Scientist: How does this starting minibinder sit on its target, an Fe-S metabolism associated domain-containing protein from Gemmatimonadota?

Target: MAALVAYARKLEPLPERYRDVGDDGYAVPECQTPVRLFSETSDGRLHFYADINVRQSPTVAAFLSIVFGAVNDEPPATTLAIPGDFVRTVMQSVGLGTREVGLEAIVARLQRHAREAMRAAPPAP

Starting design: GREVLFRLYSKFARNLFELLVRDGGREITDEDRFRFRELFNRFRRRAERRDETDEIREAFLKFLAFFFSLLSGEV

Co-folded model of the target and the binder:
């Protein structure tokens, strides 16, 4: 448990520009605790941020730290490569079914951001 | 493609391995670290050989399942 909390605390702090943004379109209601997800595109690469209380949700925060460490500053295709069933497969193996729904929703939202980023930035002439 | 999957899974594996080595050592036995290292090496060998996408995915999911079992081993 100490390792989980230590990794959860490595999650990037939410940038100031997102603190006062409302929940519409950013919230992940499937999670049992408040989670909001934001993304930015720069030079064809995505960067995700999360608004989460790390002490209240250390498992989700650790999950986010691990996933963001793998997909941040990568093209959207990297986020899309996350297998659709990887959370379910892993969580069923370890008996954490109640967290599975929230974590699956997080991955689905990251992938939606990636698809939107690909469609919203066509090549300039 | 295979290159994107290899890159994604390598980043996941590296981050998880460093967590276990650096921050999880007080709670993780040497036996668990050996199993974690063996799973990581199996994943790496399959990814370097450019095995079938499903084989790489399977190896990675086993690696993740073991990692999360170590983190959630407390009731």
């Amino acid at each position: 448990m100490a390792a989980l909390v230590a990794y959860a605390r490595k999650l990037e702090p939410l940038p100031e520009r997102y603190r006062d943004v409302g929940d519409d379109g950013y919230a992940v209601p499937e999670c049992q605790t408040p989670v909001r997800l934001f993304s930015e595109t720069s030079d064809g690469r995505l960067h995700f941020y999360a608004d989460i209380n790390v002490r209240q949700s250390p498992t989700v925060a650790a999950f986010l730290s691990i996933v963001f460490g793998a997909v941040n500053d990568e093209p959207p295709a990297t986020t899309l490569a996350i297998p659709g069933d990887f959370v379910r497969t892993v969580m069923q193996s370890v008996g954490l079914g109640t967290r599975e729904v929230g974590l699956e929703a997080i991955v689905a939202r990251l992938q939606r951001h990636a698809r939107e980023a690909m469609r919203a930035a066509p090549p300039a002439p | 493609g295979r290159e994107v999957l290899f890159r994604l899974y390598s980043k996941f594996a590296r981050n998880l391995f460093e967590l276990l080595v650096r921050d999880g050592g007080r709670e993780i036995t040497d036996e668990d670290r050996f199993r974690f290292r063996e799973l990581f090496n199996r994943f790496r060998r399959r990814a370097e050989r450019r095995d079938e996408t499903d084989e790489i995915r399977e190896a990675f999911l086993k690696f993740l399942a073991f990692f999360f079992s170590l983190l959630s081993g407390e009731v």

Colleague: The 75-residue binder has no reliably predicted position on the target. All structures and binding effects here come from computation, not measurement.

Scientist: What do the binder mutations E27P, S69A and V75Q do?

Colleague: Predicted affinity decreases. Positions 27 and 75 lie in loops and 69 in helix 3, but without a dependable pose, contacts cannot explain the loss.

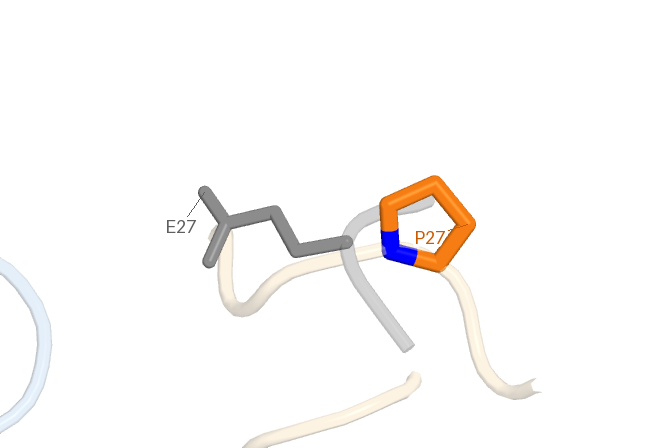
E27P, with the old binder overlaid on the new pose, has the old side chain gray and the new orange; target residues, blue in close-ups, are too distant to appear. The close-ups each come from a single predicted structure, whose polar contacts are dashed; the description keeps to bonds found in a majority of the models.

Scientist: And L61Y with A65I?

Colleague: Predicted binding is about the same. Both helix 3 side chains grow, yet the placement stays uncertain.

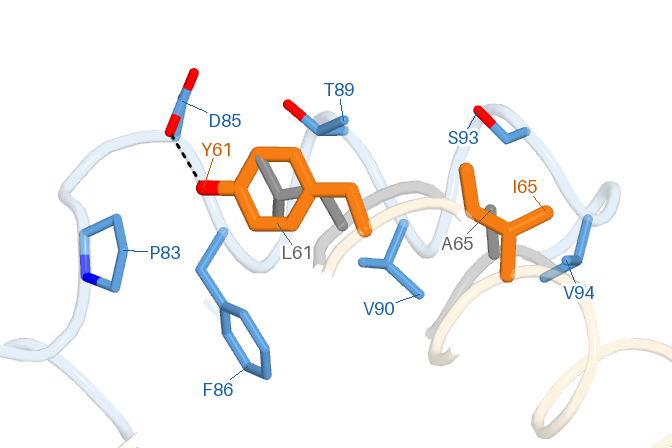
L61Y and A65I are shown with target residues including Asp85, Phe86 and Val90.

Scientist: What about L5F, R57D and L71G?

Colleague: That design is predicted to bind worse. Aspartate and glycine might destabilize helix 3, though there is no trustworthy interface to inspect.

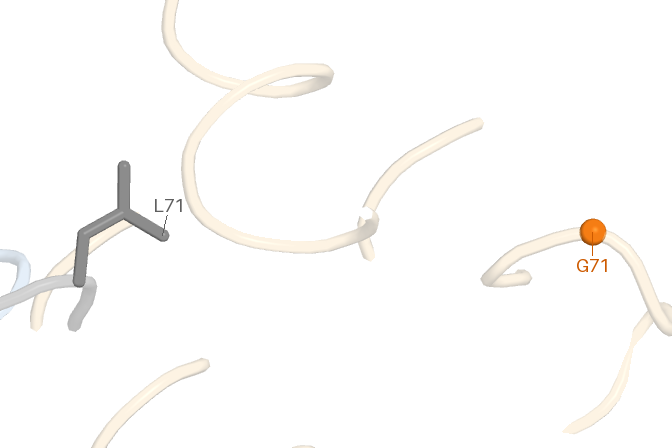
L71G is shown with the old binder overlaid on the new pose and no target residue nearby.

Scientist: L8I, F12D and L19Y, all in helix 1?

Colleague: They make a poorer predicted binder. Replacing an aromatic ring with a charge could be costly, but the pose remains unresolved.

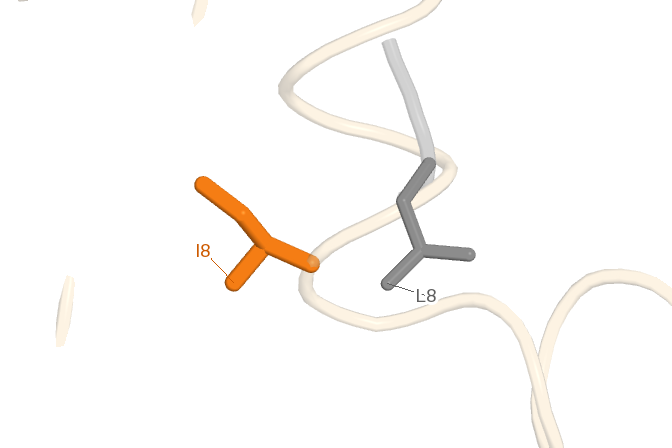
L8I appears with the old binder superimposed on the new pose and no target residue in range.

Scientist: How about K11H, R57V and L61T?

Colleague: This design is predicted to bind more weakly. Valine and threonine generally suit helices less well, although no reliable contacts point to a cause.

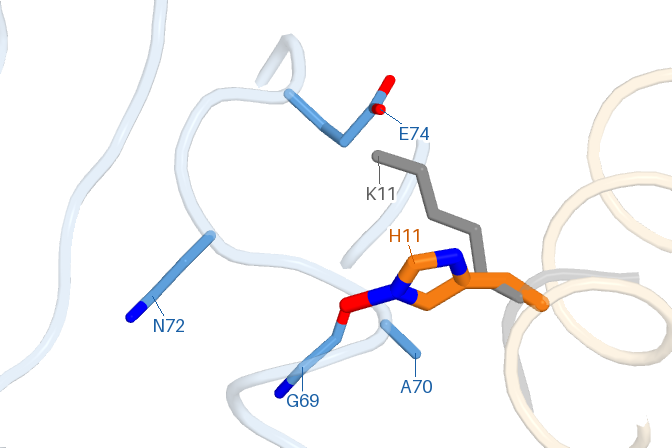
K11H is shown with target Gly69, Ala70, Asn72 and Glu74.

Scientist: And S69A alone?

Colleague: Predicted affinity decreases. Only a hydroxyl is removed, and the uncertain pose leaves its role unexplained.

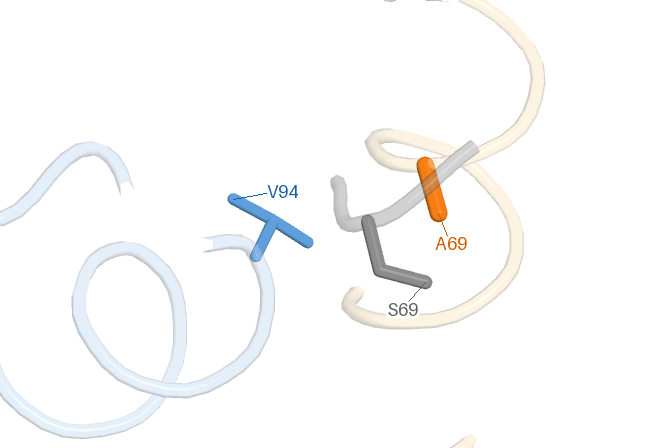
S69A is shown with target Val94.

Scientist: What happens with I56V and E74A?

Colleague: Predicted affinity hardly moves. The binder's loop residue Ala74 forms a backbone-to-backbone hydrogen bond with target Met1, while Val56 in helix 3 makes no lasting contact. The starting design remains the parent sequence.

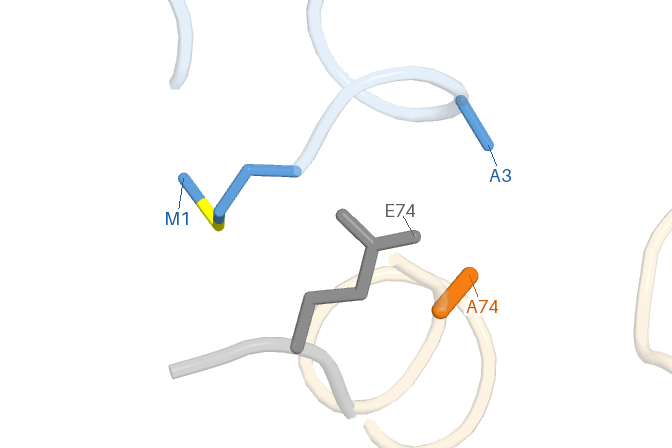
E74A appears with target Met1 and Ala3, the old binder overlaid on the new pose.

Scientist: What about L16A, G25I and E55S?

Colleague: The design is predicted to bind far more tightly and becomes the parent sequence. It has a defined pose, with Ala16 in helix 1 against target Ile66, and the loop's Ile25 against target Ala3, Ala6 and Tyr7. Ser55 in helix 3 has no consistent partner. Isoleucine offers nonpolar surface that glycine lacks, and the smaller alanine may let helix 1 approach closely, but their contributions cannot be separated.

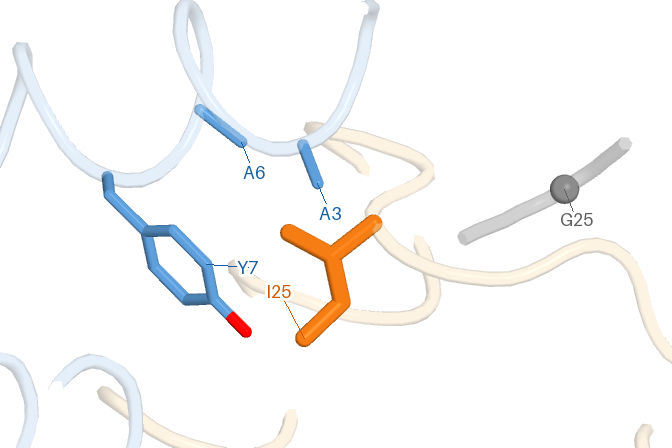
G25I appears with target Ala3, Ala6 and Tyr7, the old binder overlaid on the new pose.

Scientist: What does F60Y do to that parent sequence?

Colleague: Predicted affinity decreases sharply. Phe60 in helix 3 rests against target Phe86, whereas with tyrosine the whole pose becomes uncertain. The added hydroxyl may be hard to accommodate in a nonpolar contact.

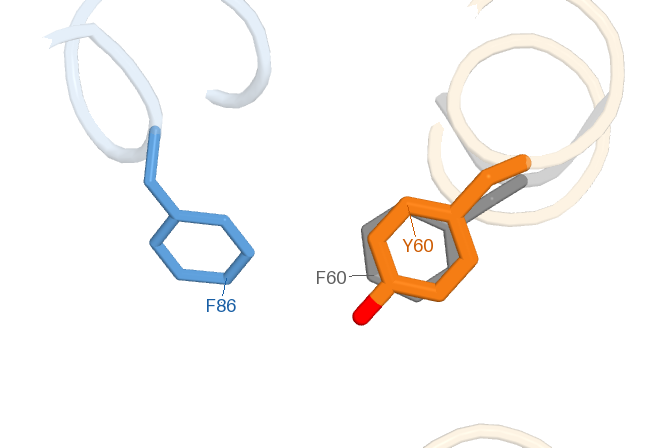
F60Y is shown with target Phe86.

Scientist: And F12M with L61Y?

Colleague: This is a better predicted binder, so both mutations carry forward. In helix 1, Phe12 touches target Ile66, Val67, Ala70 and Phe86; methionine keeps Ile66 and Phe86. In helix 3, Leu61 meets only target Thr89, while tyrosine also reaches Asp85, Phe86 and Val90 and hydrogen-bonds to Asp85. A ring with a polar tip plausibly suits that mixed surface, though either mutation could drive the gain.

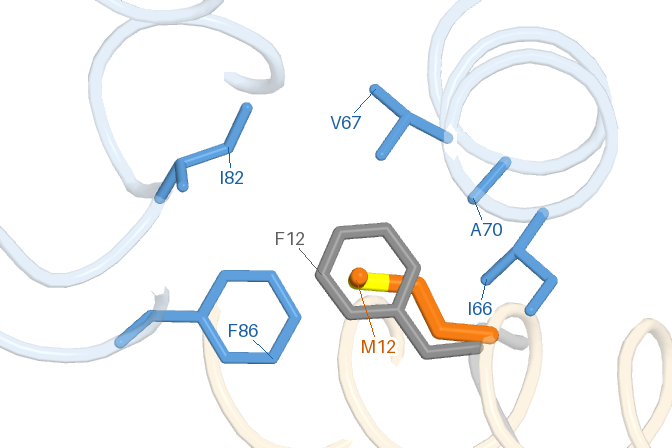
F12M is shown with target Ile66, Val67, Ala70, Ile82 and Phe86.

Scientist: How does E18S fare?

Colleague: It is predicted to bind more weakly. Glu18 in helix 1 forms a salt bridge with target Lys10, which short, neutral serine cannot replace. Packing shifts elsewhere too: binder Leu19 and Ile25 lose target Ile66 and Tyr7, respectively, while binder Phe68 and Leu71 pick them up. The missing charge pair is a likely cause.

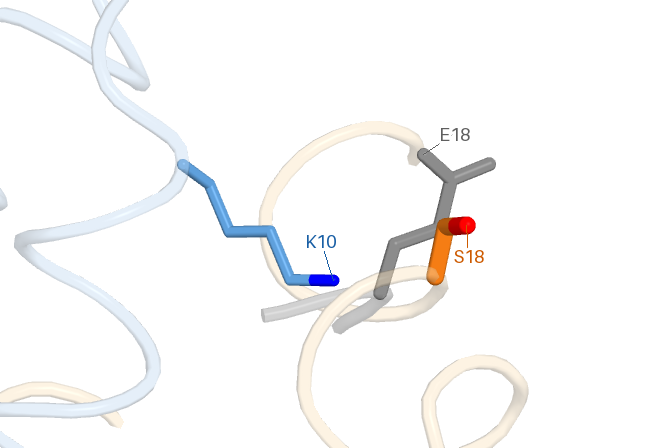
E18S is shown with target Lys10.

Scientist: What about L64M?

Colleague: Predicted affinity increases, making this the parent sequence. Leu64 in helix 3 contacts target Phe86 and Val90; methionine contacts Ile66 and Phe86. Its flexible, unbranched chain may fit better between those two target helices, even though binder Phe68 loses target Val90.

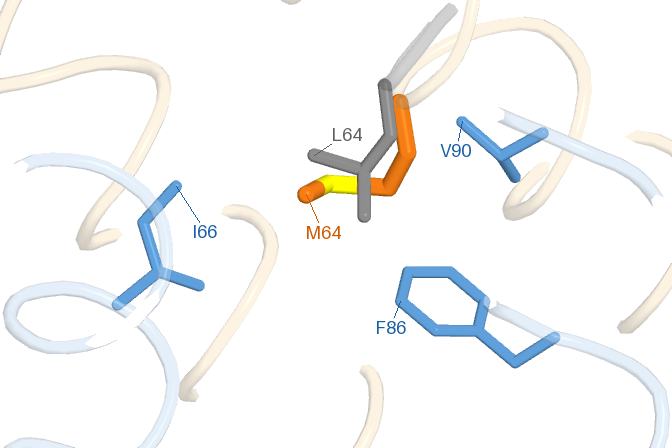
L64M is shown with target Ile66, Phe86 and Val90.

Scientist: And N15R, D23E and V75Q together?

Colleague: Predicted binding is essentially unchanged, so the parent sequence stays. In helix 1, Asn15 lies against target Ile66 and hydrogen-bonds to its backbone. Arginine keeps the packing but bonds to target Ser65 and the Lys10 backbone instead. Binder position 23 trades target Ala6 for packing and a salt bridge with Lys10, while 75 stays unengaged. The new polar contacts may only repay the cost of shedding water and ordering longer side chains.

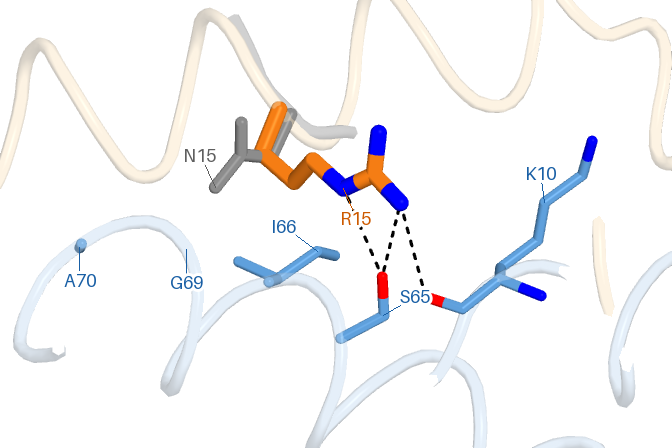
N15R is shown with target residues including Lys10, Ser65 and Ile66.

Scientist: What comes of L19W, L71I and E74L?

Colleague: A much poorer predicted binder. Leu19 in helix 1 sits against target Lys10, Ala62 and Ile66, whereas tryptophan meets Ala3, Tyr7 and Lys10. Binder position 71 goes from grazing target Tyr7 and Ala62 to resting on Leu4, and the previously free position 74 brushes target Met1 and Ala3. Binder Asn15 loses its hydrogen bond to target Ile66, and binder Ala16 and Ile25 lose packing. The bulky tryptophan may push helix 1 out of place, but it is not tested alone.

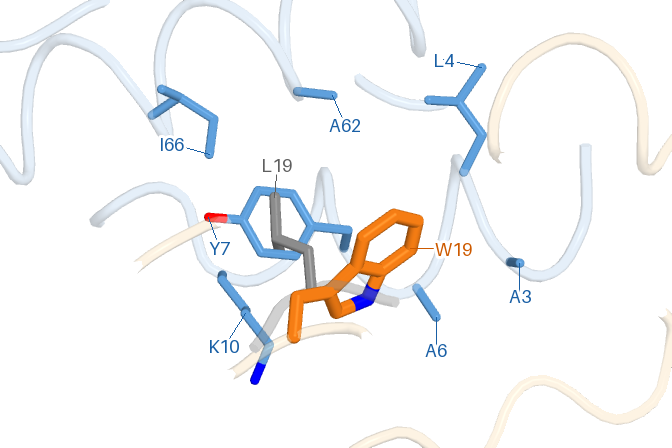
L19W is shown with target residues including Ala3, Tyr7, Lys10, Ala62 and Ile66.

Scientist: How about M12I?

Colleague: It is predicted to bind worse. Isoleucine keeps target Ile66 but exchanges Phe86 for Ala70. Binder Met64 and Phe67 also lose target Ile66, while Met64 and Phe68 gain target Val90. Both phenylalanine and methionine at position 12 reach target Phe86, so the shorter, branched isoleucine may lack the necessary reach.

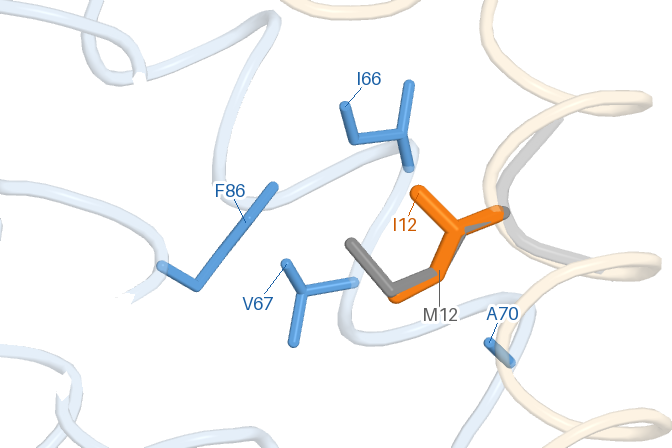
M12I is shown with target Ile66, Val67, Ala70 and Phe86.

Scientist: And V75Q by itself?

Colleague: Predicted affinity stays about level, and the mutation is not kept. Neither residue at the binder's tail holds a target contact, which probably explains the indifference.

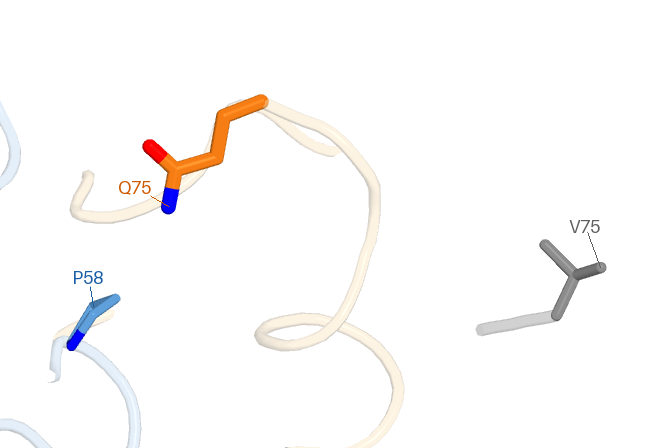
V75Q is shown with target Pro58.

Scientist: What do V4I, E18L and M64Y do?

Colleague: The design is predicted to bind far more weakly. In helix 1, Ile4 adds target Ala77 to valine's contact with Thr78, but Leu18 forfeits the salt bridge to target Lys10. Binder Tyr64 retains target Ile66 and Phe86, while binder Phe67 loses target Ala62. The lost charge echoes E18S, and a hydroxyl among nonpolar residues may add to the cost, though no single mutation can be blamed.

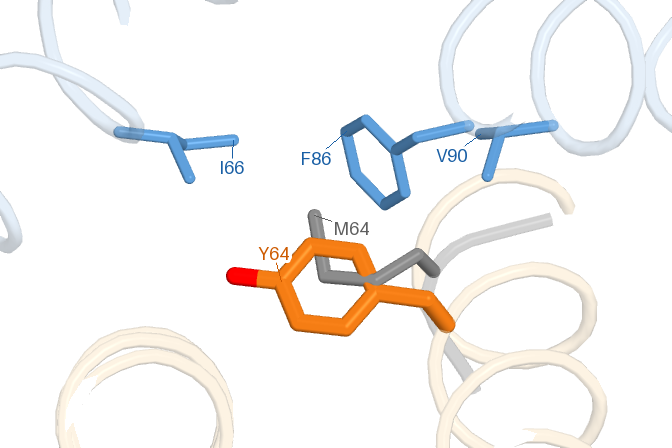
M64Y is shown with target Ile66, Phe86 and Val90.

Scientist: Which design is best overall?

Colleague: The one carrying F12M, L16A, G25I, E55S, L61Y and L64M. It has a confidently modelled interface and is predicted to bind far better than the start.

Final design: GREVLFRLYSKMARNAFELLVRDGIREITDEDRFRFRELFNRFRRRAERRDETDSIREAFYKFMAFFFSLLSGEV

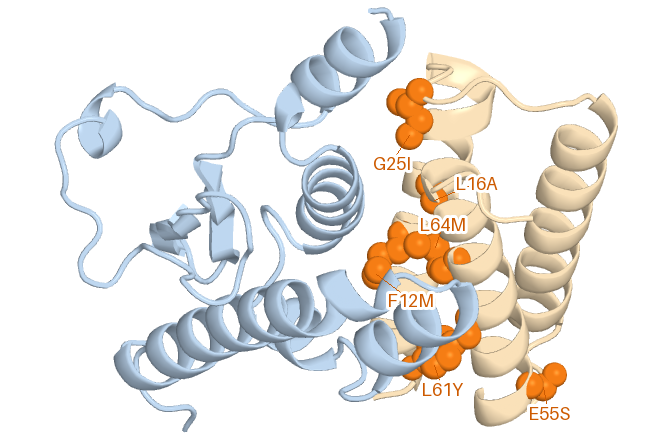
The final complex shows the target in pale blue and the binder in pale orange, with side chains that differ from the start as orange spheres.

Scientist: So what does this target want from a binder?

Colleague: The predictions favor a nonpolar core around target Ile66 and Phe86. Binder Met12 and Met64 touch both, with small Ala16 on the former and Phe60 on the latter. Binder Leu19, Phe67 and Phe68 extend that surface, and Ile25 covers target Ala3 and Tyr7.

Around the core, they favor matched polar partners: binder Glu18 with target Lys10, binder Tyr61 with target Asp85, and binder Asn15 with the target's Ile66 backbone. Binder Arg7 and Lys11 also pair with target Glu74, though neither is tested alone.

They disfavor removing the charge at binder position 18, adding a hydroxyl at 60 or putting isoleucine at 12. Less certainly, since other mutations accompany them, they also argue against tryptophan at 19 and tyrosine at 64.